# Mutating a minibinder against a Williamsoniiplasma RNA-binding protein

The target is an RNA-binding protein from Williamsoniiplasma: MSITTNNLRKDLFSKTLIDRHDLIRIVKTKNNEILIDHQQNLSGRGAYIQKNKQAILSLKKTNGLSRSLKTKVDESIYNQLLELFNE

The starting design is a 94-residue minibinder: MLEEIEKEIEKEVKKKGKKAKEDYKKIKKTFKKKTKKEFKKLGIENPEKKAEELFLAYIIEEFFDNGGEEFAKKGAEKFGKELSKKAIEFLKNQ

Computed backbone of the complex, before any changes:
Amino acid sequence: MSITTNNLRKDLFSKTLIDRHDLIRIVKTKNNEILIDHQQNLSGRGAYIQKNKQAILSLKKTNGLSRSLKTKVDESIYNQLLELFNE
Amino acid sequence: MLEEIEKEIEKEVKKKGKKAKEDYKKIKKTFKKKTKKEFKKLGIENPEKKAEELFLAYIIEEFFDNGGEEFAKKGAEKFGKELSKKAIEFLKNQ
């Protein structure tokens, strides 16, 4: 089974290439909004992280989204990401 | 496999013409040159392979997420240097 190259993205946690469908996309839109892109269809610079609470906590600790998206990122996006793992 | 991934990327770059092909080679050369020593310093197990993997990851992101906008603004050499800095910092952080 081959993986289509245009679906491969860098996982900010494992630092390896992973199929984007196994990742959460966070996007910086053209209006400079930072959003969780649930459908992976929004225009803008994307950052990808595996669907794992520990990965999100690690990303929050290092503020990895700010570096990946080239913009200041408020704590609220990390809190939104963590809430995806609550009931 | 990284080899198959790179072949697909090179095919897409070739479709964009001679200038794109030359720029791709320059970006790749600059990135590999700037990362070679630093990845070894960081203790990366297979630094050449990791450099290739990250290079392809950034190229895929630029072409498929960003439409090549950052490359167009900066030119091949500057873009390659900036990608190398991003890769080094990415591996240093955790």

Every structure and effect described here comes from a computer prediction of the interface, not from a measurement.

Design 1. Carrying L91G, the binder is predicted to bind about as well as the starting design. L91, in the binder's fifth helix, only grazes target K15, and glycine has no lasting contact there. Elsewhere the binder gains packing against target K10 and L17 but loses hydrogen bonds to the backbone of K15 and L17, changes that may offset each other. The starting design remains the template, the best design so far and the one that receives the next mutations.

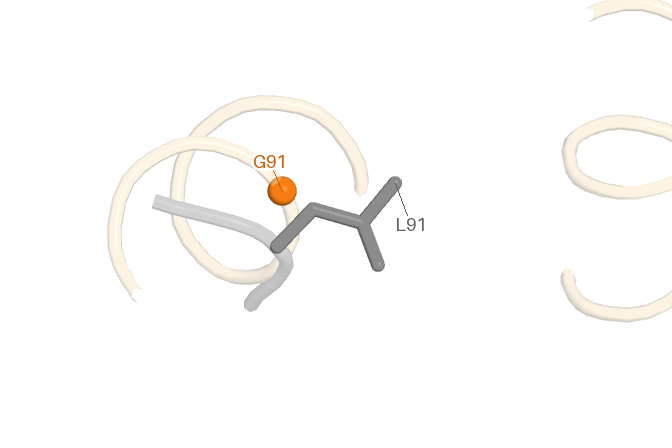
L91G with the old binder laid onto the new pose, the old side chain in gray and the new in orange; target residues are blue in close-ups, but none is near enough to draw here. Each close-up shows one of several predicted models, with close polar atoms joined by dashes; the description keeps to bonds found in a majority of the models.

Design 2. With E70D, predicted binding increases. In the binder's fourth helix, E70 forms salt bridges with target R45 and K70. Aspartate has the same charge on a side chain one carbon shorter, and it keeps only the bridge to R45. Meanwhile binder E61 gains packing and a backbone hydrogen bond at target K10, while binder F90 loses its hydrogen bond to target K15. The benefit may come from how the rest of the binder settles. E70D joins the template.

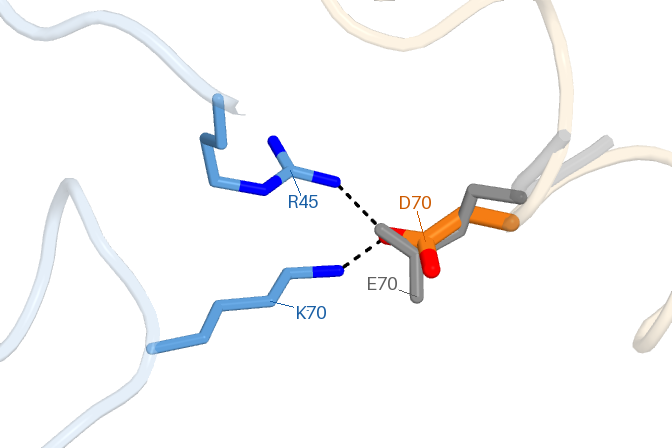
E70D beside target R45 and K70.

Design 3. For binding to the target, E8W+L91W+Q94N is predicted to be strongly detrimental. In the template, E8 on the first helix touches target S2 and hydrogen bonds to target T5, while L91 and Q94 rest against target K15. The mutant cannot be placed reliably on the target. Two bulky tryptophans may be hard to accommodate, and one removes a hydrogen bond acceptor, but the three effects cannot be separated.

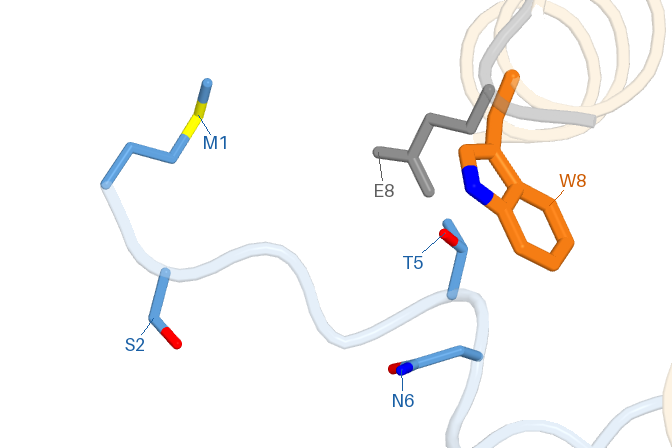
E8W beside target M1, S2, T5 and N6.

Design 4. Carrying F64G+F90Y, the binder is expected to bind much like the template. Glycine gives up the packing of F64 against target N6. At binder position 90, tyrosine keeps the contact with target K15, loses those with K10 and L12, and adds a hydrogen bond to the backbone of S14. The binder shifts, bringing its I5 and I60 against target L17. Neither phenylalanine appears essential, but with no gain the template stays as it is.

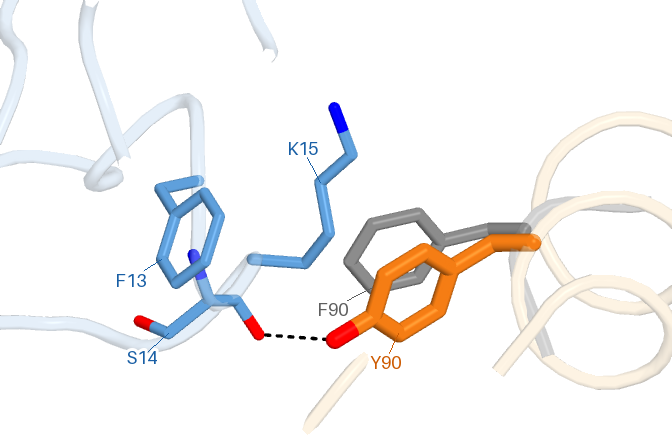
F90Y beside target F13, S14 and K15, with the old binder laid onto the new pose.

Design 5. With K50Y, predicted binding decreases sharply. K50, in the binder's third helix, hydrogen bonds to the backbone of target K15, and the tyrosine version has no convincing bound arrangement. That bond alone does not explain the result, since designs 1 and 4 lose it at no overall cost. A rigid ring may fit poorly where a flexible lysine sits, or the positive charge may matter. K50 stays.

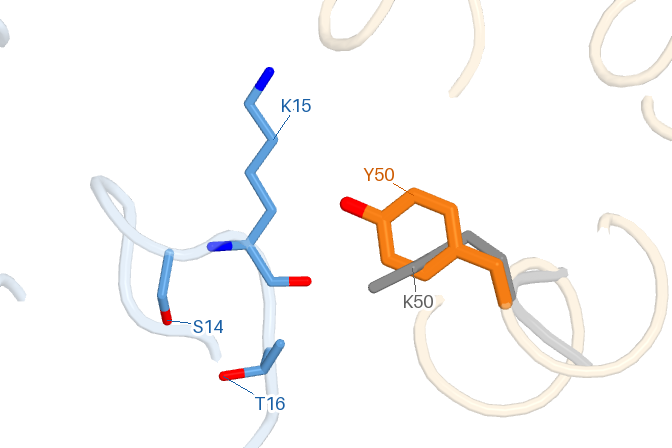
K50Y laid onto the template's pose, beside target S14, K15 and T16.

Design 6. For predicted binding, E8D+E12R+I60V is highly beneficial. Where E8 touches target S2 and hydrogen bonds to T5, the shorter D8 lies against target I3, T4 and T5 and bonds to both the backbone and the side chain of T5. One helical turn along, E12 has no stable partner, whereas R12 also bonds to both parts of T5. Aspartate accepts hydrogen bonds and arginine donates them, a plausible match for a loop whose backbone is exposed. In the third helix, the change from I60 to V60 trades target L8 for L17. The pose shifts, and binder E4, I5 and I9 gain contacts with the same target loop. The credit belongs to the three mutations as a group, and all enter the template.

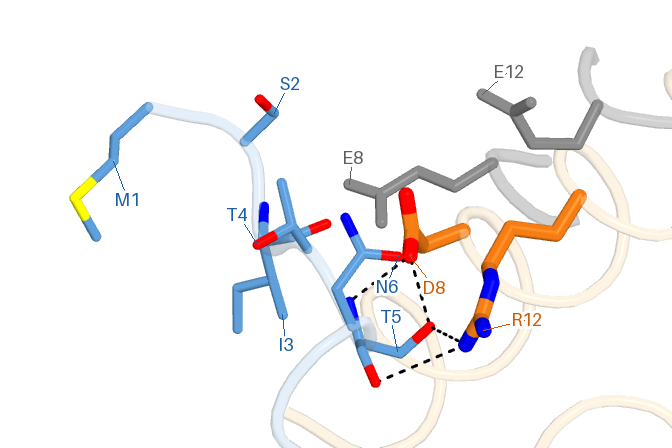
E8D and E12R beside target M1, S2, I3, T4, T5 and N6.

Design 7. Carrying R12S+D70E, the binder is predicted to bind worse than the new template. Serine, probably too short to reach, loses the hydrogen bonds that R12 makes to target T5, and binder E4 and D8 let go of target I3. D70 forms a salt bridge with target K70 in the current pose, while E70 only touches that lysine. Either mutation could contribute to the decline, and neither is kept.

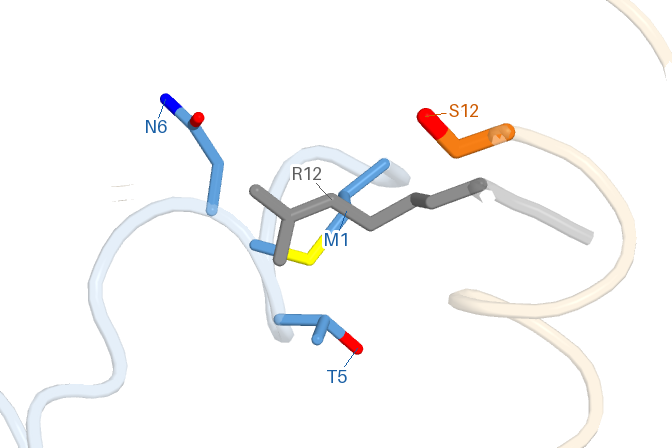
R12S beside target M1, T5 and N6.

Design 8. With A57Q+V60I+A87M, predicted binding falls steeply. In the template, the methyl group of A57 nestles among target K10, T16 and L17, V60 also meets L17, and A87 has no regular contact with the target. The mutant yields no trustworthy pose. Crowding by glutamine in a space suited to alanine is a reasonable guess, although the other two mutations may share the blame.

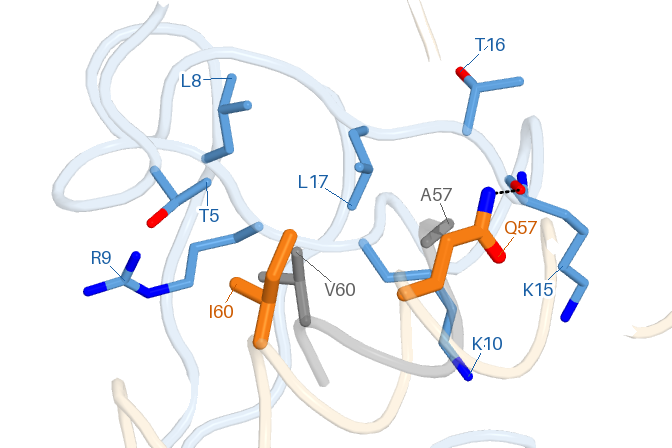
A57Q and V60I beside target T5, L8, R9, K10, K15, T16 and L17.

Design 9. For binding to the target, I9L+L54E+E61D is computed to be very detrimental. The contacts change surprisingly little. L9 only brushes target T5, where I9 packs against it, but E54 still lies against target K15 and D61 keeps the salt bridge to target K10. These contacts do not account for so large a drop, which shows that keeping the same partners is no guarantee of an equally good design.

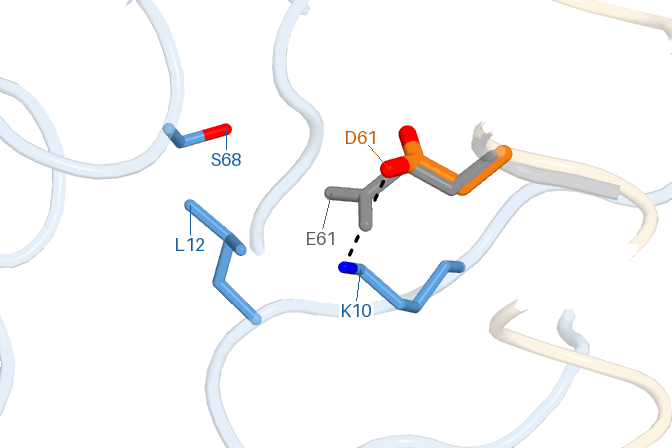
E61D beside target K10, L12 and S68.

Design 10. Carrying R12H, the binder is expected to bind less well than the template. Histidine makes neither of arginine's hydrogen bonds to target T5. Other parts of the first helix loosen too, as E4 and D8 leave target I3 and I5 leaves target T5. This single mutation isolates the value of R12, and suggests that its long reach helps hold the target loop against the helix.

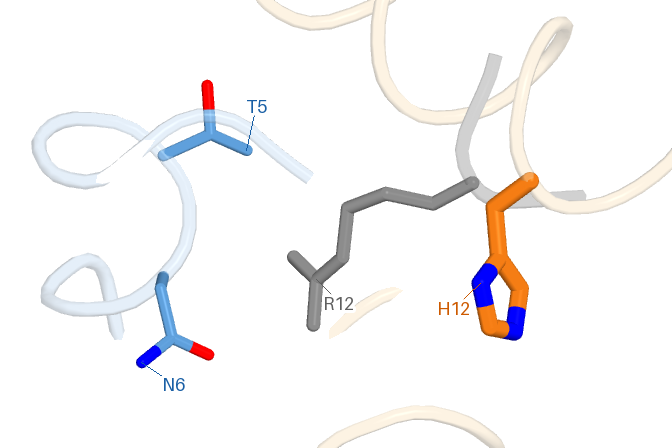
R12H beside target T5 and N6.

Design 11. With D8I+V60G, there is a large decrease in predicted binding. The isoleucine side chain cannot accept the hydrogen bonds that D8 takes from target T5, and glycine has nothing to replace the packing of V60 against target L17. Glycine also tends to destabilize helices. No dependable complex emerges, so these explanations are inferred from the template's contacts.

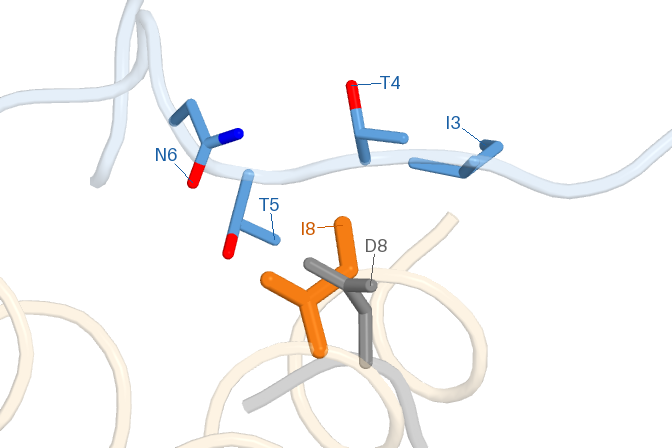
D8I laid onto the template's pose, beside target I3, T4, T5 and N6.

Design 12. For predicted binding, M1Y+R12S is severely detrimental. At the binder's N-terminus, tyrosine packs against target I3, which methionine hardly reaches. Serine again loses the hydrogen bonds to target T5, and binder E4 and D8 again lose target I3. The new aromatic contact evidently does not make up for this, and may carry a cost of its own.

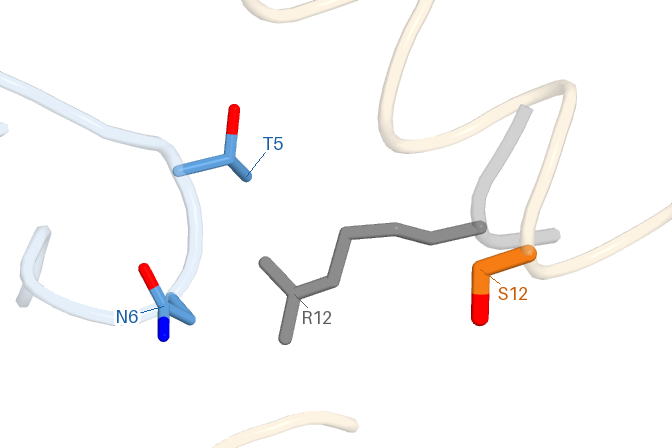
R12S beside target T5 and N6.

Design 13. Carrying E53Y+A57Q+Y58F, the binder is predicted to bind far worse than the template. All three positions lie on the third helix, where E53 touches target T16, Y58 touches target K10, and A57 meets both of these along with L17. The mutant's position on the target is too uncertain to give new contacts. A57Q is shared with design 8, which adds to the suspicion of crowding, but in both cases it comes with other mutations.

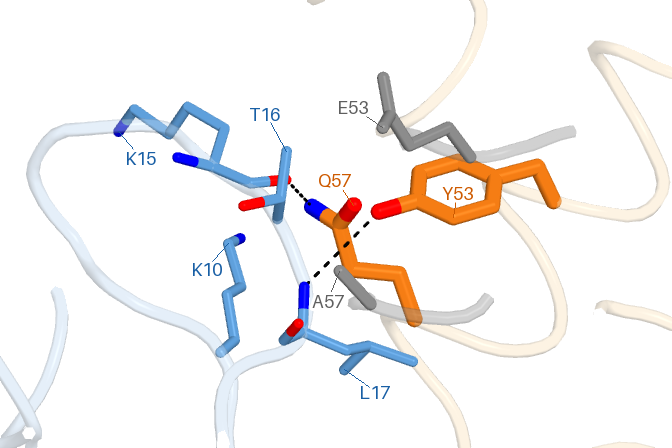
A57Q and E53Y beside target K10, K15, T16 and L17.

Design 14. With R12L, predicted binding decreases. The leucine side chain cannot hydrogen bond to target T5 and only skims target M1. Binder E4 and D8 lose target I3, and D8 also loses T4. New contacts elsewhere, including binder F64 against target R9, do not compensate. A hydrophobic side chain seems no more able than histidine or serine to do arginine's job, so R12 stays.

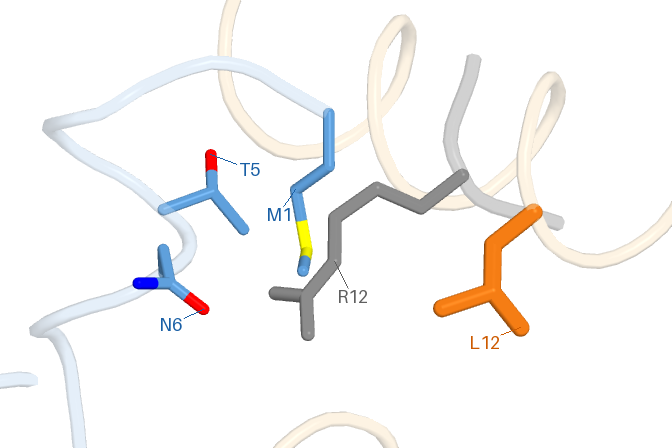
R12L beside target M1, T5 and N6.

Design 15. For binding to the target, D8F+L54D+E61R is modelled as strongly detrimental. Phenylalanine removes the carboxylate that bonds to target T5, and aspartate replaces a leucine that lies against target K15. E61R puts a positive charge where the template has a salt bridge to the positively charged target K10. Each is a plausible liability, but the mutant has no well-defined pose and no single cause can be identified.

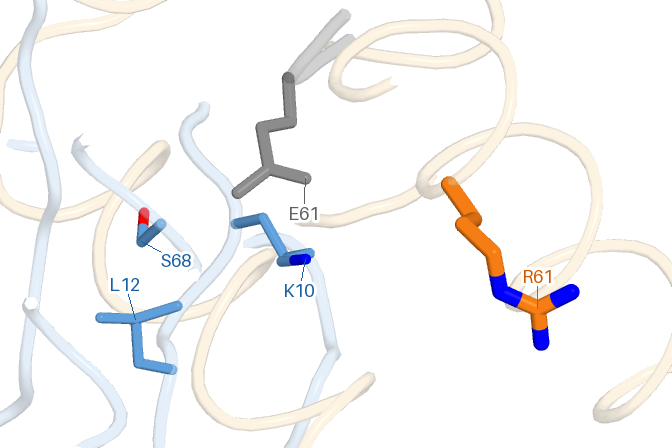
E61R laid onto the template's pose, beside target K10, L12 and S68.

Design 16. Carrying E53I+F55L+A57L, the binder is expected to bind much more weakly than the template. E53 normally touches target T16, while F55 has no consistent target contact and may instead support the binder's own fold. Leucine adds bulk where A57 fits among target K10, T16 and L17. As with the other designs that enlarge position 57, no credible complex results, though the accompanying mutations again leave the cause open.

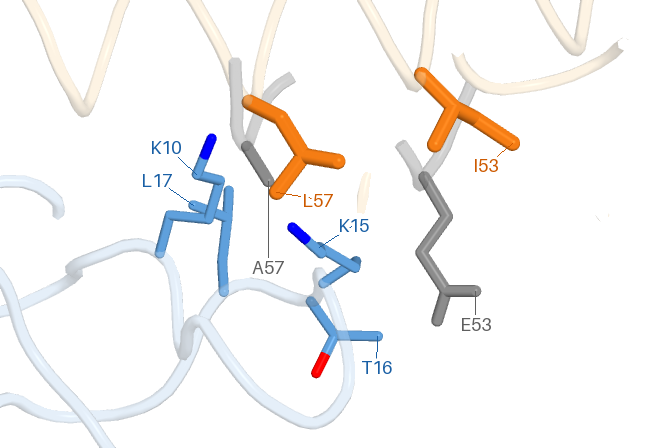
A57L and E53I beside target K10, K15, T16 and L17.

Design 17. With E52L+D65E, predicted binding increases. At the end of the binder's third helix, D65 forms a salt bridge with target R9. Glutamate, one carbon longer, keeps that bridge and adds another to target R25. It also packs against target G46 and Y48, hydrogen bonding to the G46 backbone and to Y48. Binder position 52 has no lasting target contact before or after, so the extra reach of E65 is the likelier explanation, although neither mutation is tested alone. Both join the template.

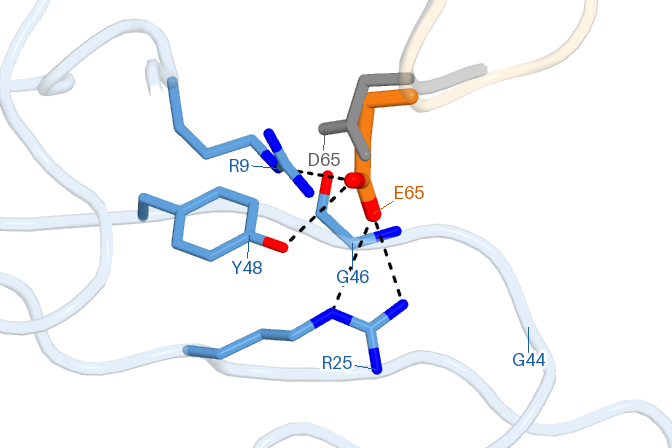
D65E beside target R9, R25, G44, G46 and Y48.

Design 17 is the best overall, carrying E8D+E12R+E52L+I60V+D65E+E70D relative to the start. It is predicted to bind far better than the starting design, and its interface is modelled with confidence.

Its sequence is: MLEEIEKDIEKRVKKKGKKAKEDYKKIKKTFKKKTKKEFKKLGIENPEKKALELFLAYIVEEFFENGGEDFAKKGAEKFGKELSKKAIEFLKNQ

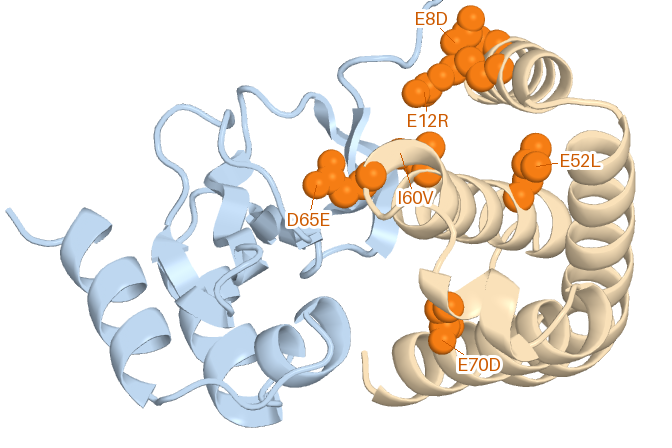
The final complex, with the target in pale blue, the binder in pale orange and the side chains that differ from the start as orange spheres.

The predictions favor a binder whose first helix holds the target's loop from I3 to N6. That calls for a short hydrogen bond acceptor, D8, and a long donor, R12, both directed at target T5, with binder E4, I5 and I9 packing alongside. The evidence is clearest for R12, since every replacement tried fares worse, including those made alone.

Along the binder's third helix, the favored pattern is a small A57 and a modest hydrophobic V60 against target L17, L54 against target K15, and acidic side chains facing the target's basic ones. Binder E61 pairs with target K10, and E65 reaches target R9, R25 and Y48. Length appears to matter as well as charge, since the best design has the longer acid at position 65 and the shorter at position 70, near target K70. Binder positions 64, 90 and 91 tolerate some change, at least in the early templates.

The predictions argue against tyrosine in place of binder K50 and against giving up R12. With less certainty, because these mutations come in groups, they also discourage hydrophobic residues at position 8, extra bulk at 57, an acid at 54, glycine at 60 and a reversed charge at 61.